# Side-chain substitutions in a nanobody directed at a PadR domain protein

The target is a transcription regulator PadR N-terminal domain-containing protein from Micromonosporaceae: MTTPRLLVLRALLADPAQERYGLELAGAAGLEPGTIYPILVAFETAGWLSSREEDVDVHAAGRPRRRYYRLTAAGETAARTALDSASARRRTANPRPAW

The starting binder is a nanobody (VHH), numbered sequentially rather than by an antibody scheme: EVQLVESGGGLVQAGGSLRLFCAASGFTFSRYEMAWLRQAPGKRREWVADITPGGIPEYADSVKDRFTISRDNAKNTVSLQMNSLKPEDTAIYFCARDAGGGRISASNVDDLYDYWGQGTQVTVSS

Here is the predicted structure of the unmutated complex.
Amino acid sequence: MTTPRLLVLRALLADPAQERYGLELAGAAGLEPGTIYPILVAFETAGWLSSREEDVDVHAAGRPRRRYYRLTAAGETAARTALDSASARRRTANPRPAW
Amino acid sequence: EVQLVESGGGLVQAGGSLRLFCAASGFTFSRYEMAWLRQAPGKRREWVADITPGGIPEYADSVKDRFTISRDNAKNTVSLQMNSLKPEDTAIYFCARDAGGGRISASNVDDLYDYWGQGTQVTVSS
Repeated sequence: MTTPRLLVLRALLADPAQERYGLELAGAAGLEPGTIYPILVAFETAGWLSSREEDVDVHAAGRPRRRYYRLTAAGETAARTALDSASARRRTANPRPAW
Repeated sequence: EVQLVESGGGLVQAGGSLRLFCAASGFTFSRYEMAWLRQAPGKRREWVADITPGGIPEYADSVKDRFTISRDNAKNTVSLQMNSLKPEDTAIYFCARDAGGGRISASNVDDLYDYWGQGTQVTVSS
């Protein structure tokens, strides 16, 4: 589990019921837009996220369709476990307060 | 009560610049994506730009590289810097709050936004 992946999981857990799209998540996680999409693909492949495209024809208005992501039940559990494990590793490797 | 108030519109020569402002109140501004849209006479409203809560912008192809959207979460404002203005940029410009992903069921772009300002007129003369 990499630090960029942990930052994305933290952003998703801040509001786990909310559907989020990639550019929004990049901003929330403090990551470059190009960094976010491989992480979202990996999490969706793992079954931690599901996604959908907007069901509106925005072509006439010029706005690109967005793909919205949501944590699955398995994803929420996996995210909490990953963040808890990362905190425990930081405490044992560096006993000063985390973050 | 949610309020969005646009300002900064006016008349400008082609090739000129103008900066629009949107003052937001009545909600937790820093949690919402914000957008600028515009409506030319006799045309449907079109999306111009949006900006995520974290400050990442996205632009319509017609304004990319000429317009810059920005936000100041401490002052609850959204701005649109418009450079290299063309007569086809003439429109009423609206600040809008994005309704969010969980509410995307729309027949047109207007339904993607739940609150709107009154608009500010921009006129670009040739």

The site combines a largely nonpolar patch around target Y21, L23, A26 and G27 with a charge-rich stretch from target R52 to Y68. Binder E33 in CDR1 and T52, I56 and E58 in CDR2 cover the patch. Binder E33, D50 and D98 form salt bridges with target R66, while CDR3 and framework W47 lie along the charged stretch.

All structures and binding outcomes here are computed predictions, not measurements. Each round is compared with the parent sequence, the best design up to that point.

## 1. I56→V/E58→Y

In CDR2, I56 rests against target L23, A26 and G27, and E58 against L23. The variant ranks worse and is dropped. It has no reliable pose, so contacts cannot show which substitution is responsible.

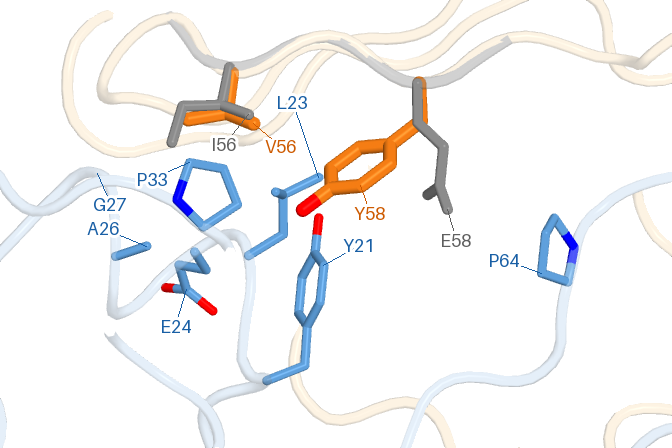
I56→V/E58→Y overlaid on the parent pose near target L23, A26 and G27, with old side chains gray, new ones orange and target residues blue. These views use one predicted model apiece and draw its polar contacts as dashes; the text follows the consensus of the predictions, so the two can differ.

## 2. T52→L/G102→Y

Binder T52 in CDR2 contacts target L23 and E24, while G102 in CDR3 grazes target E19 and R52. Predicted binding is weaker, and the parent sequence stays. The variant cannot be placed with confidence, perhaps because one or both larger side chains fit poorly.

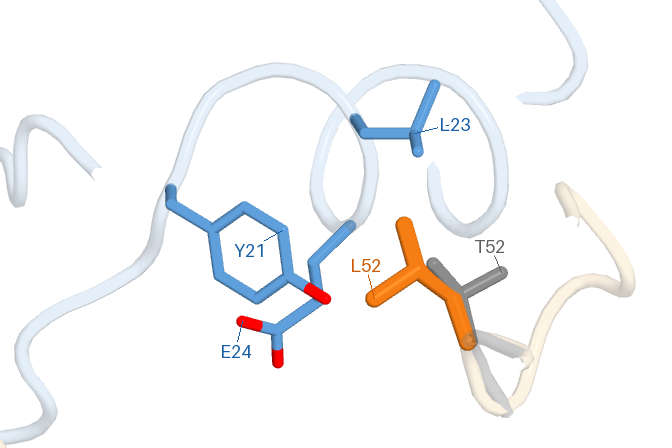
T52→L overlaid on the parent pose beside target Y21, L23 and E24.

## 3. G102→W

This round changes only the CDR3 glycine that skims target E19 and R52. The design ranks worse and is set aside. No dependable pose emerges, but the single substitution suggests that a bulky ring suits this loop position poorly.

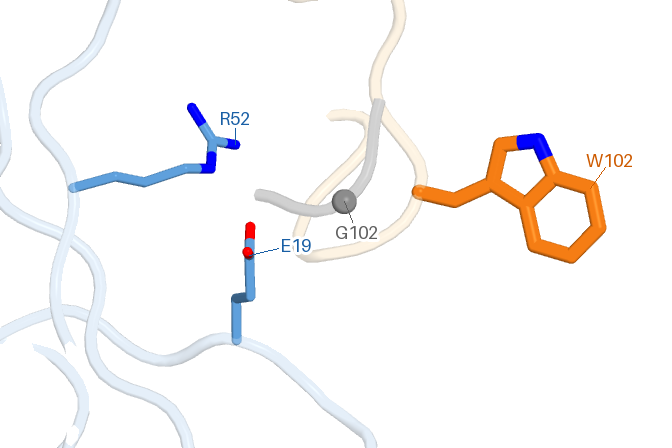
G102→W near target E19 and R52.

## 4. T52→V

The CDR2 threonine lies against L23 and E24 on a target helix. Predicted binding is far stronger, and the variant becomes the parent sequence. V52 keeps both contacts and adds target Y21. Elsewhere, binder E58 gains a salt bridge to target R66, and binder E33 approaches the like-charged target E24. Valine exchanges threonine's hydroxyl for a methyl, which probably suits the nonpolar patch without requiring the room that leucine would.

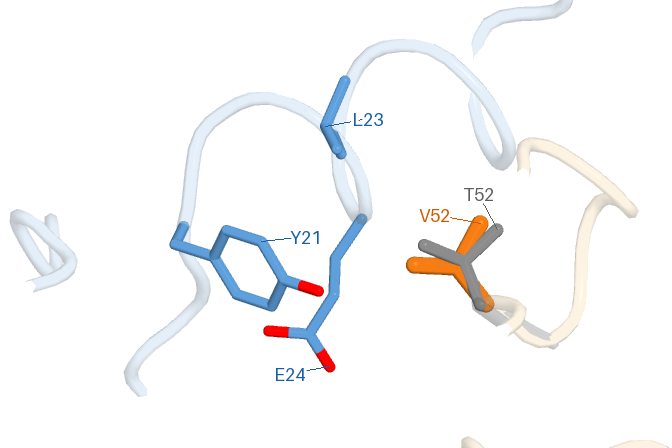
T52→V with target Y21, L23 and E24.

## 5. R103→K/S105→D

In CDR3, R103 lightly touches target R52, and S105 target D55. The pair ranks far worse and is discarded. Repulsion between the new aspartate and target D55 is plausible, but no trustworthy pose supports this, and the lysine may contribute.

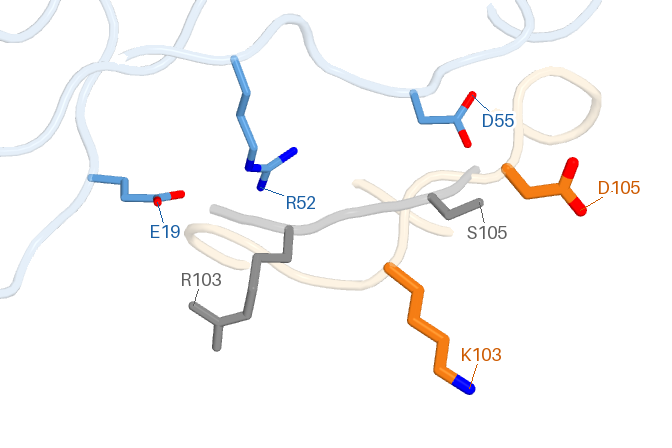
R103→K/S105→D overlaid on the parent pose near target E19, R52 and D55.

## 6. G101→V/G102→Y

Both CDR3 glycines make marginal contacts, G101 with target Q18, E19 and Y68, and G102 with target E19 and R52. Predicted binding is much weaker, so both are kept. The variant's pose is uncertain. An aromatic residue at 102 again accompanies a loss, although the valine could also distort the loop.

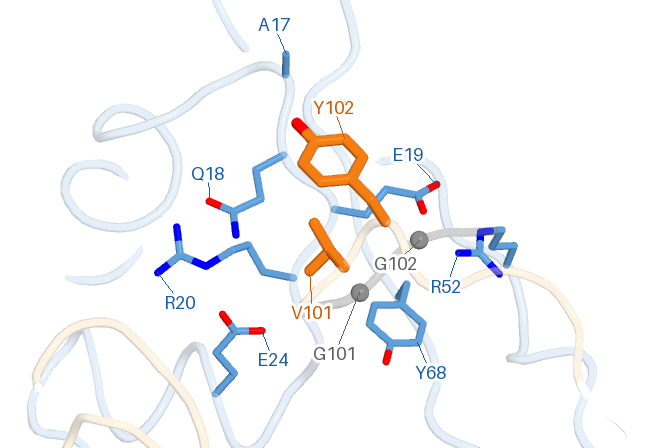
G101→V/G102→Y among target Q18, E19, R52 and Y68.

## 7. A106→Q

The backbone of A106 in CDR3 hydrogen-bonds to the backbone of target D55 and D57. Glutamine ranks worse and is not retained. Q106 only brushes target D55 and V56, and binder E58 loses its bridge to target R66. The longer side chain may pull the paired backbones out of alignment.

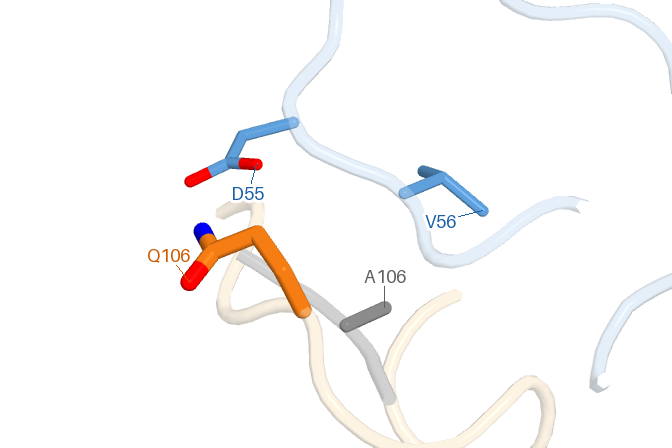
A106→Q beside target D55 and V56.

## 8. G54→N/R103→Y

G54 in CDR2 just reaches target G27, as R103 in CDR3 does target R52. The result is far weaker predicted binding, and the parent sequence stands. Without a credible pose, contacts offer no explanation.

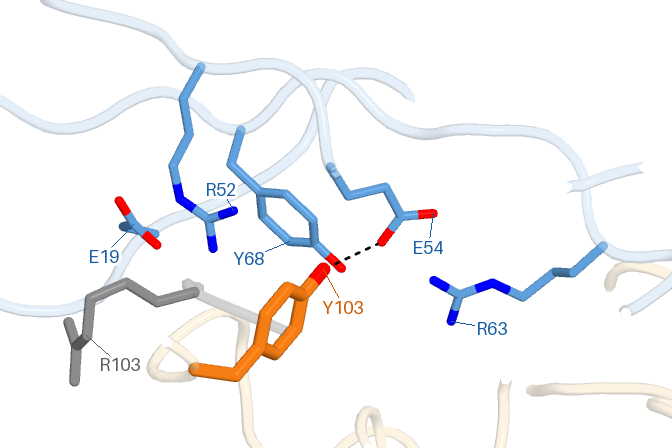
R103→Y near target E19, R52, E54 and Y68.

## 9. G102→F/A106→P

Within CDR3, G102 grazes target E19 and R52, and A106 pairs with the backbone of target D55 and D57. This variant ranks far worse and is dropped. F102 finds no consistent partner, and P106 merely skims target D55 and V56. Binder G101 gains a backbone hydrogen bond to target R52, but binder E58 loses its salt bridge. Proline lacks an amide hydrogen to donate, which probably disrupts the pairing, and the ring at 102 may add to the cost.

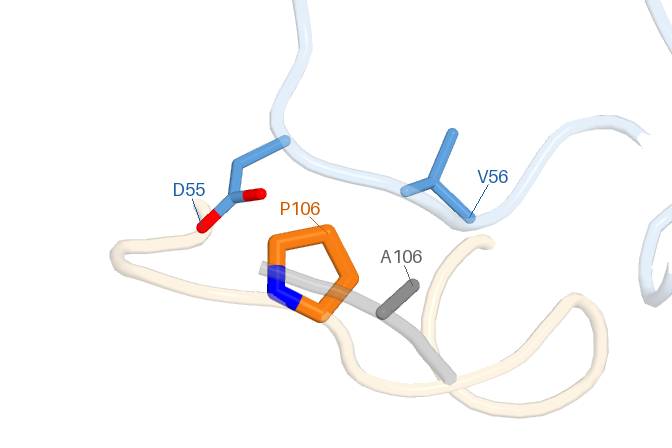
A106→P beside target D55 and V56.

## 10. G101→P/G102→K

These CDR3 glycines lie loosely against the target, G101 by Q18, E19 and Y68, and G102 by E19 and R52. The design ranks better, and both substitutions enter the parent sequence. P101 settles against target E19 and Y68, whereas K102 hardly reaches target R52. Binder E33 no longer sits close to target E24, and binder E58 gives up its bridge to target R66. Proline may supply packing surface and stiffen the loop, though its effect is not separated from the lysine's.

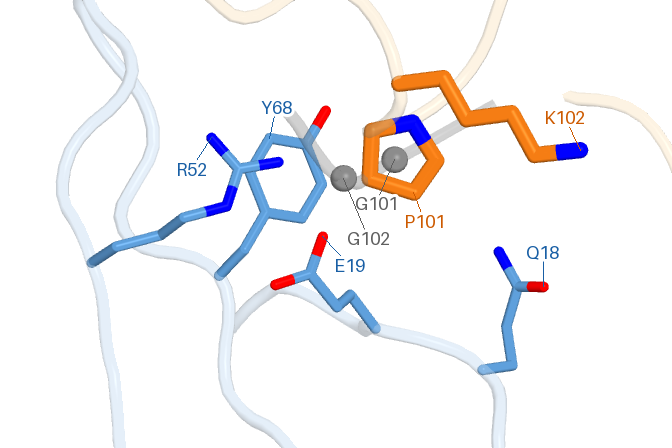
G101→P/G102→K with target Q18, E19, R52 and Y68.

## 11. D50→S/S105→I

D50 in CDR2 forms a salt bridge with target R66, and S105 in CDR3 now hydrogen-bonds to target D55. Predicted binding weakens, and neither substitution is kept. S50 has no stable contact, and I105 leans on D55 without the hydrogen bond. Binder E33 also loses its packing on target Y21, and binder D98 its bridge to target R63. Removing polar partners from charged target residues is the likely cost.

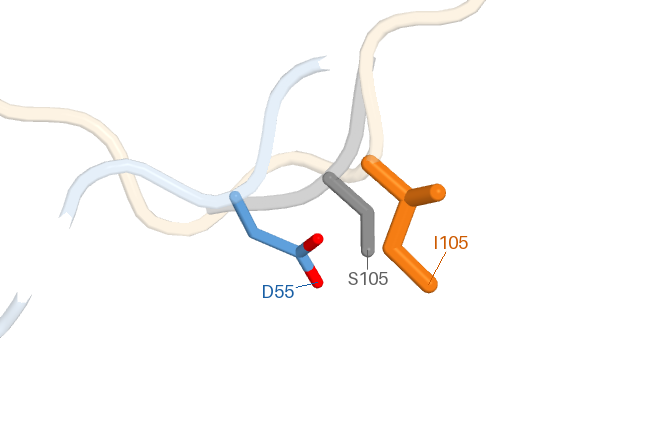
S105→I beside target D55.

## 12. I56→M/A106→R

I56 in CDR2 now covers target A26, G27 and P33. A106 in CDR3 pairs with the backbone of target D55 and D57 and rests on target V56. The variant ranks worse, leaving the parent sequence unchanged. M56 adds target L23 and R106 preserves alanine's contacts, so local contacts do not explain the decline. The loss of binder D98's bridge to target R63 may matter.

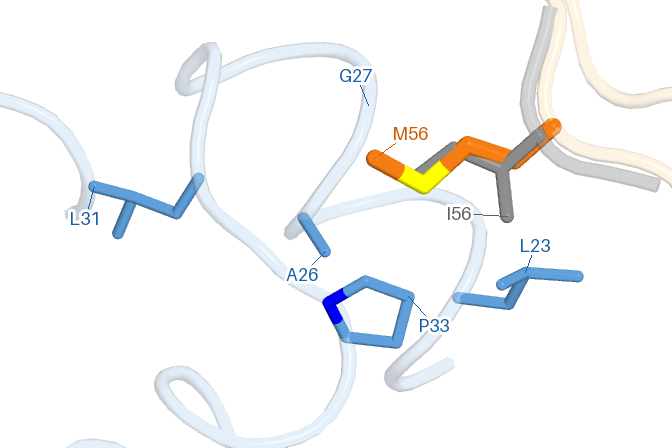
I56→M among target L23, A26, G27 and P33.

## 13. E33→V/S107→I

E33 in CDR1 packs against and hydrogen-bonds to target Y21, and forms a salt bridge with target R66. S107 in CDR3 grazes target D57. Predicted binding is stronger, and both substitutions are carried forward. V33 lies against target Y21 and E24, while I107 only brushes target A60. Binder I56 regains target L23, and binder I104 gains target R52 and E54, although S105 loses a hydrogen bond and A106 its packing. Removing a negative charge near target E24 may outweigh the lost salt bridge, but neither substitution is tested alone.

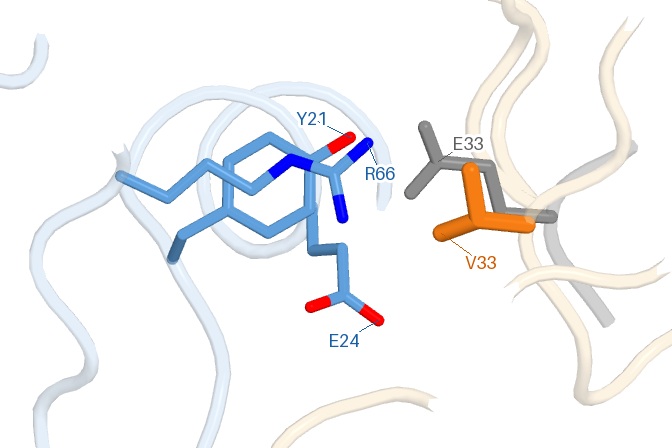
E33→V with target Y21, E24 and R66.

## 14. K102→G/I104→R

In CDR3, K102 now lacks a steady contact, while I104 lies across target R52, E54 and Y68 and pairs with the backbone of target D55. The ranking is about the same, and the parent sequence is retained. G102 skims target R52, and R104 target D55. New packing by binder S105 on target D55 and binder A106 on target V56 may compensate for the missing isoleucine.

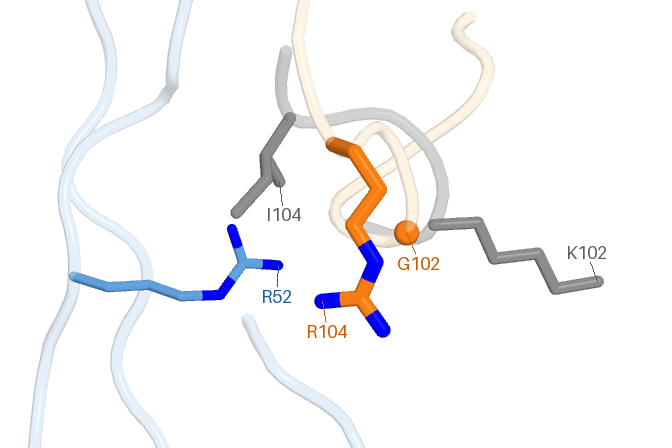
K102→G/I104→R near target R52, with the parent overlaid on the new pose.

## 15. V33→I/D50→R

V33 in CDR1 contacts target Y21 and E24, and D50 in CDR2 pairs with target R66. Predicted binding is far weaker, and the variant is discarded. No reliable pose is found. Arginine at 50 would replace a salt bridge with repulsion, a likely cause, though the larger residue at 33 could also interfere.

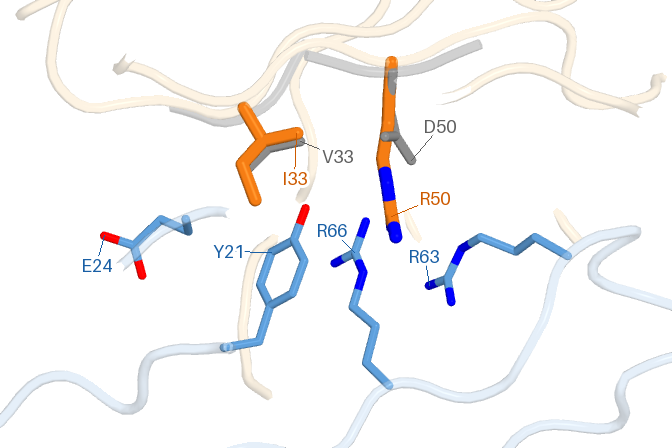
V33→I/D50→R near target Y21, E24, R63 and R66.

## 16. I104→D

This CDR3 isoleucine contacts target R52, E54 and Y68 and the backbone of target D55. Predicted binding is essentially unchanged, and the parent sequence stays. D104 makes no lasting contact, but binder S105 gains a hydrogen bond to target D55, and binder A106 packs against target V56. The loop appears to have an alternative, comparably favorable arrangement.

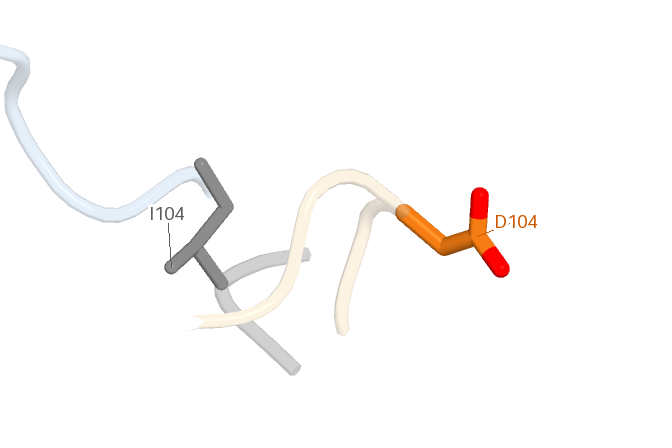
I104→D with the parent overlaid on the new pose and no target residue close enough to draw.

## 17. R103→S/I104→V

R103 in CDR3 now has no consistent partner, whereas I104 meets target R52, E54, D55 and Y68. The variant ranks about level and is not adopted. S103 is likewise unengaged, V104 just touches target D55, and binder A106 again picks up target V56. Neither original side chain seems essential.

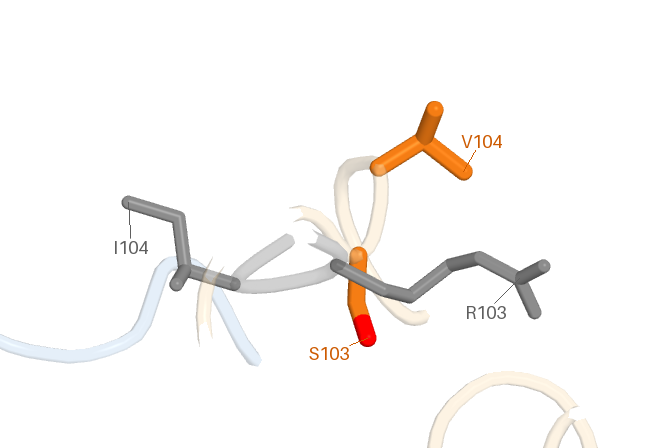
R103→S/I104→V with the parent overlaid on the new pose and no target residue within drawing range.

## 18. V33→E/E58→W

V33 in CDR1 sits against target Y21 and E24, and E58 in CDR2 against target L23 and P64. The design ranks far worse and is dropped. E33 recovers its hydrogen bond to target Y21 and its bridge to R66, W58 covers target L23, P64 and R66, and binder D50 gains a bridge to target R63. However, binder V52, I56 and I104 lose their packing on target Y21, L23 and R52, respectively. The restored charge, the bulky ring or both may displace these other contacts.

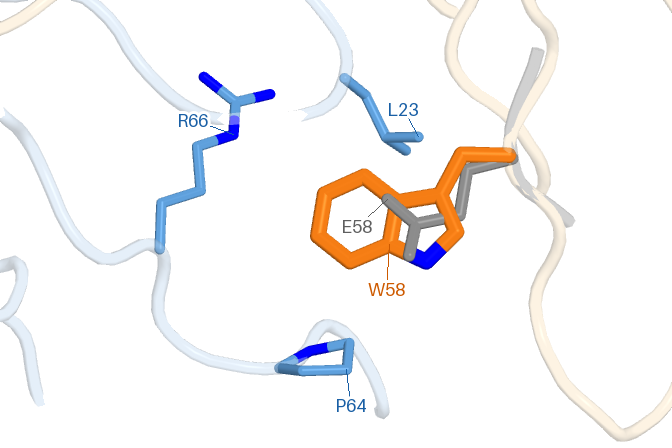
E58→W with target L23, P64 and R66.

## The final design and what the target favors

The best design comes from round 13. It carries E33→V/T52→V/G101→P/G102→K/S107→I, ranks far better than the start and has a confidently predicted interface.

Its sequence is: EVQLVESGGGLVQAGGSLRLFCAASGFTFSRYVMAWLRQAPGKRREWVADIVPGGIPEYADSVKDRFTISRDNAKNTVSLQMNSLKPEDTAIYFCARDAGPKRISAINVDDLYDYWGQGTQVTVSS

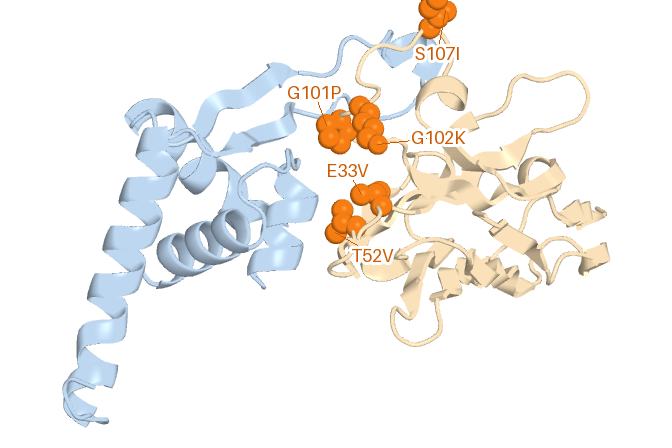
The final complex, with the target pale blue, the binder pale orange and side chains that differ from the start as orange spheres.

The predictions favor compact nonpolar side chains over the patch around target Y21 and L23. Binder V52 is the clearest case, being the only gain traced to a single substitution. Binder V33, I56 and E58 complete this surface, although their evidence comes from paired substitutions. Next to it, the favored designs keep acidic D50 and D98 facing target R66, with binder W47, V109 and L112 providing hydrophobic packing along target V56, A61, R63 and P64.

In CDR3, the predictions favor proline at 101 against target E19 and Y68, and a small polar S105 and small A106 that hydrogen-bond to the backbone of target D55. Binder position 104 tolerates very different side chains despite its extensive contacts.

The predictions argue against aromatic residues at binder position 102 and glutamine at 106. With less certainty, because these substitutions come in pairs, they also disfavor proline at 106, an acid at 105, loss of the acid at 50 and large rings at 58. Added contacts alone are a poor guide, especially when existing packing is lost to make them.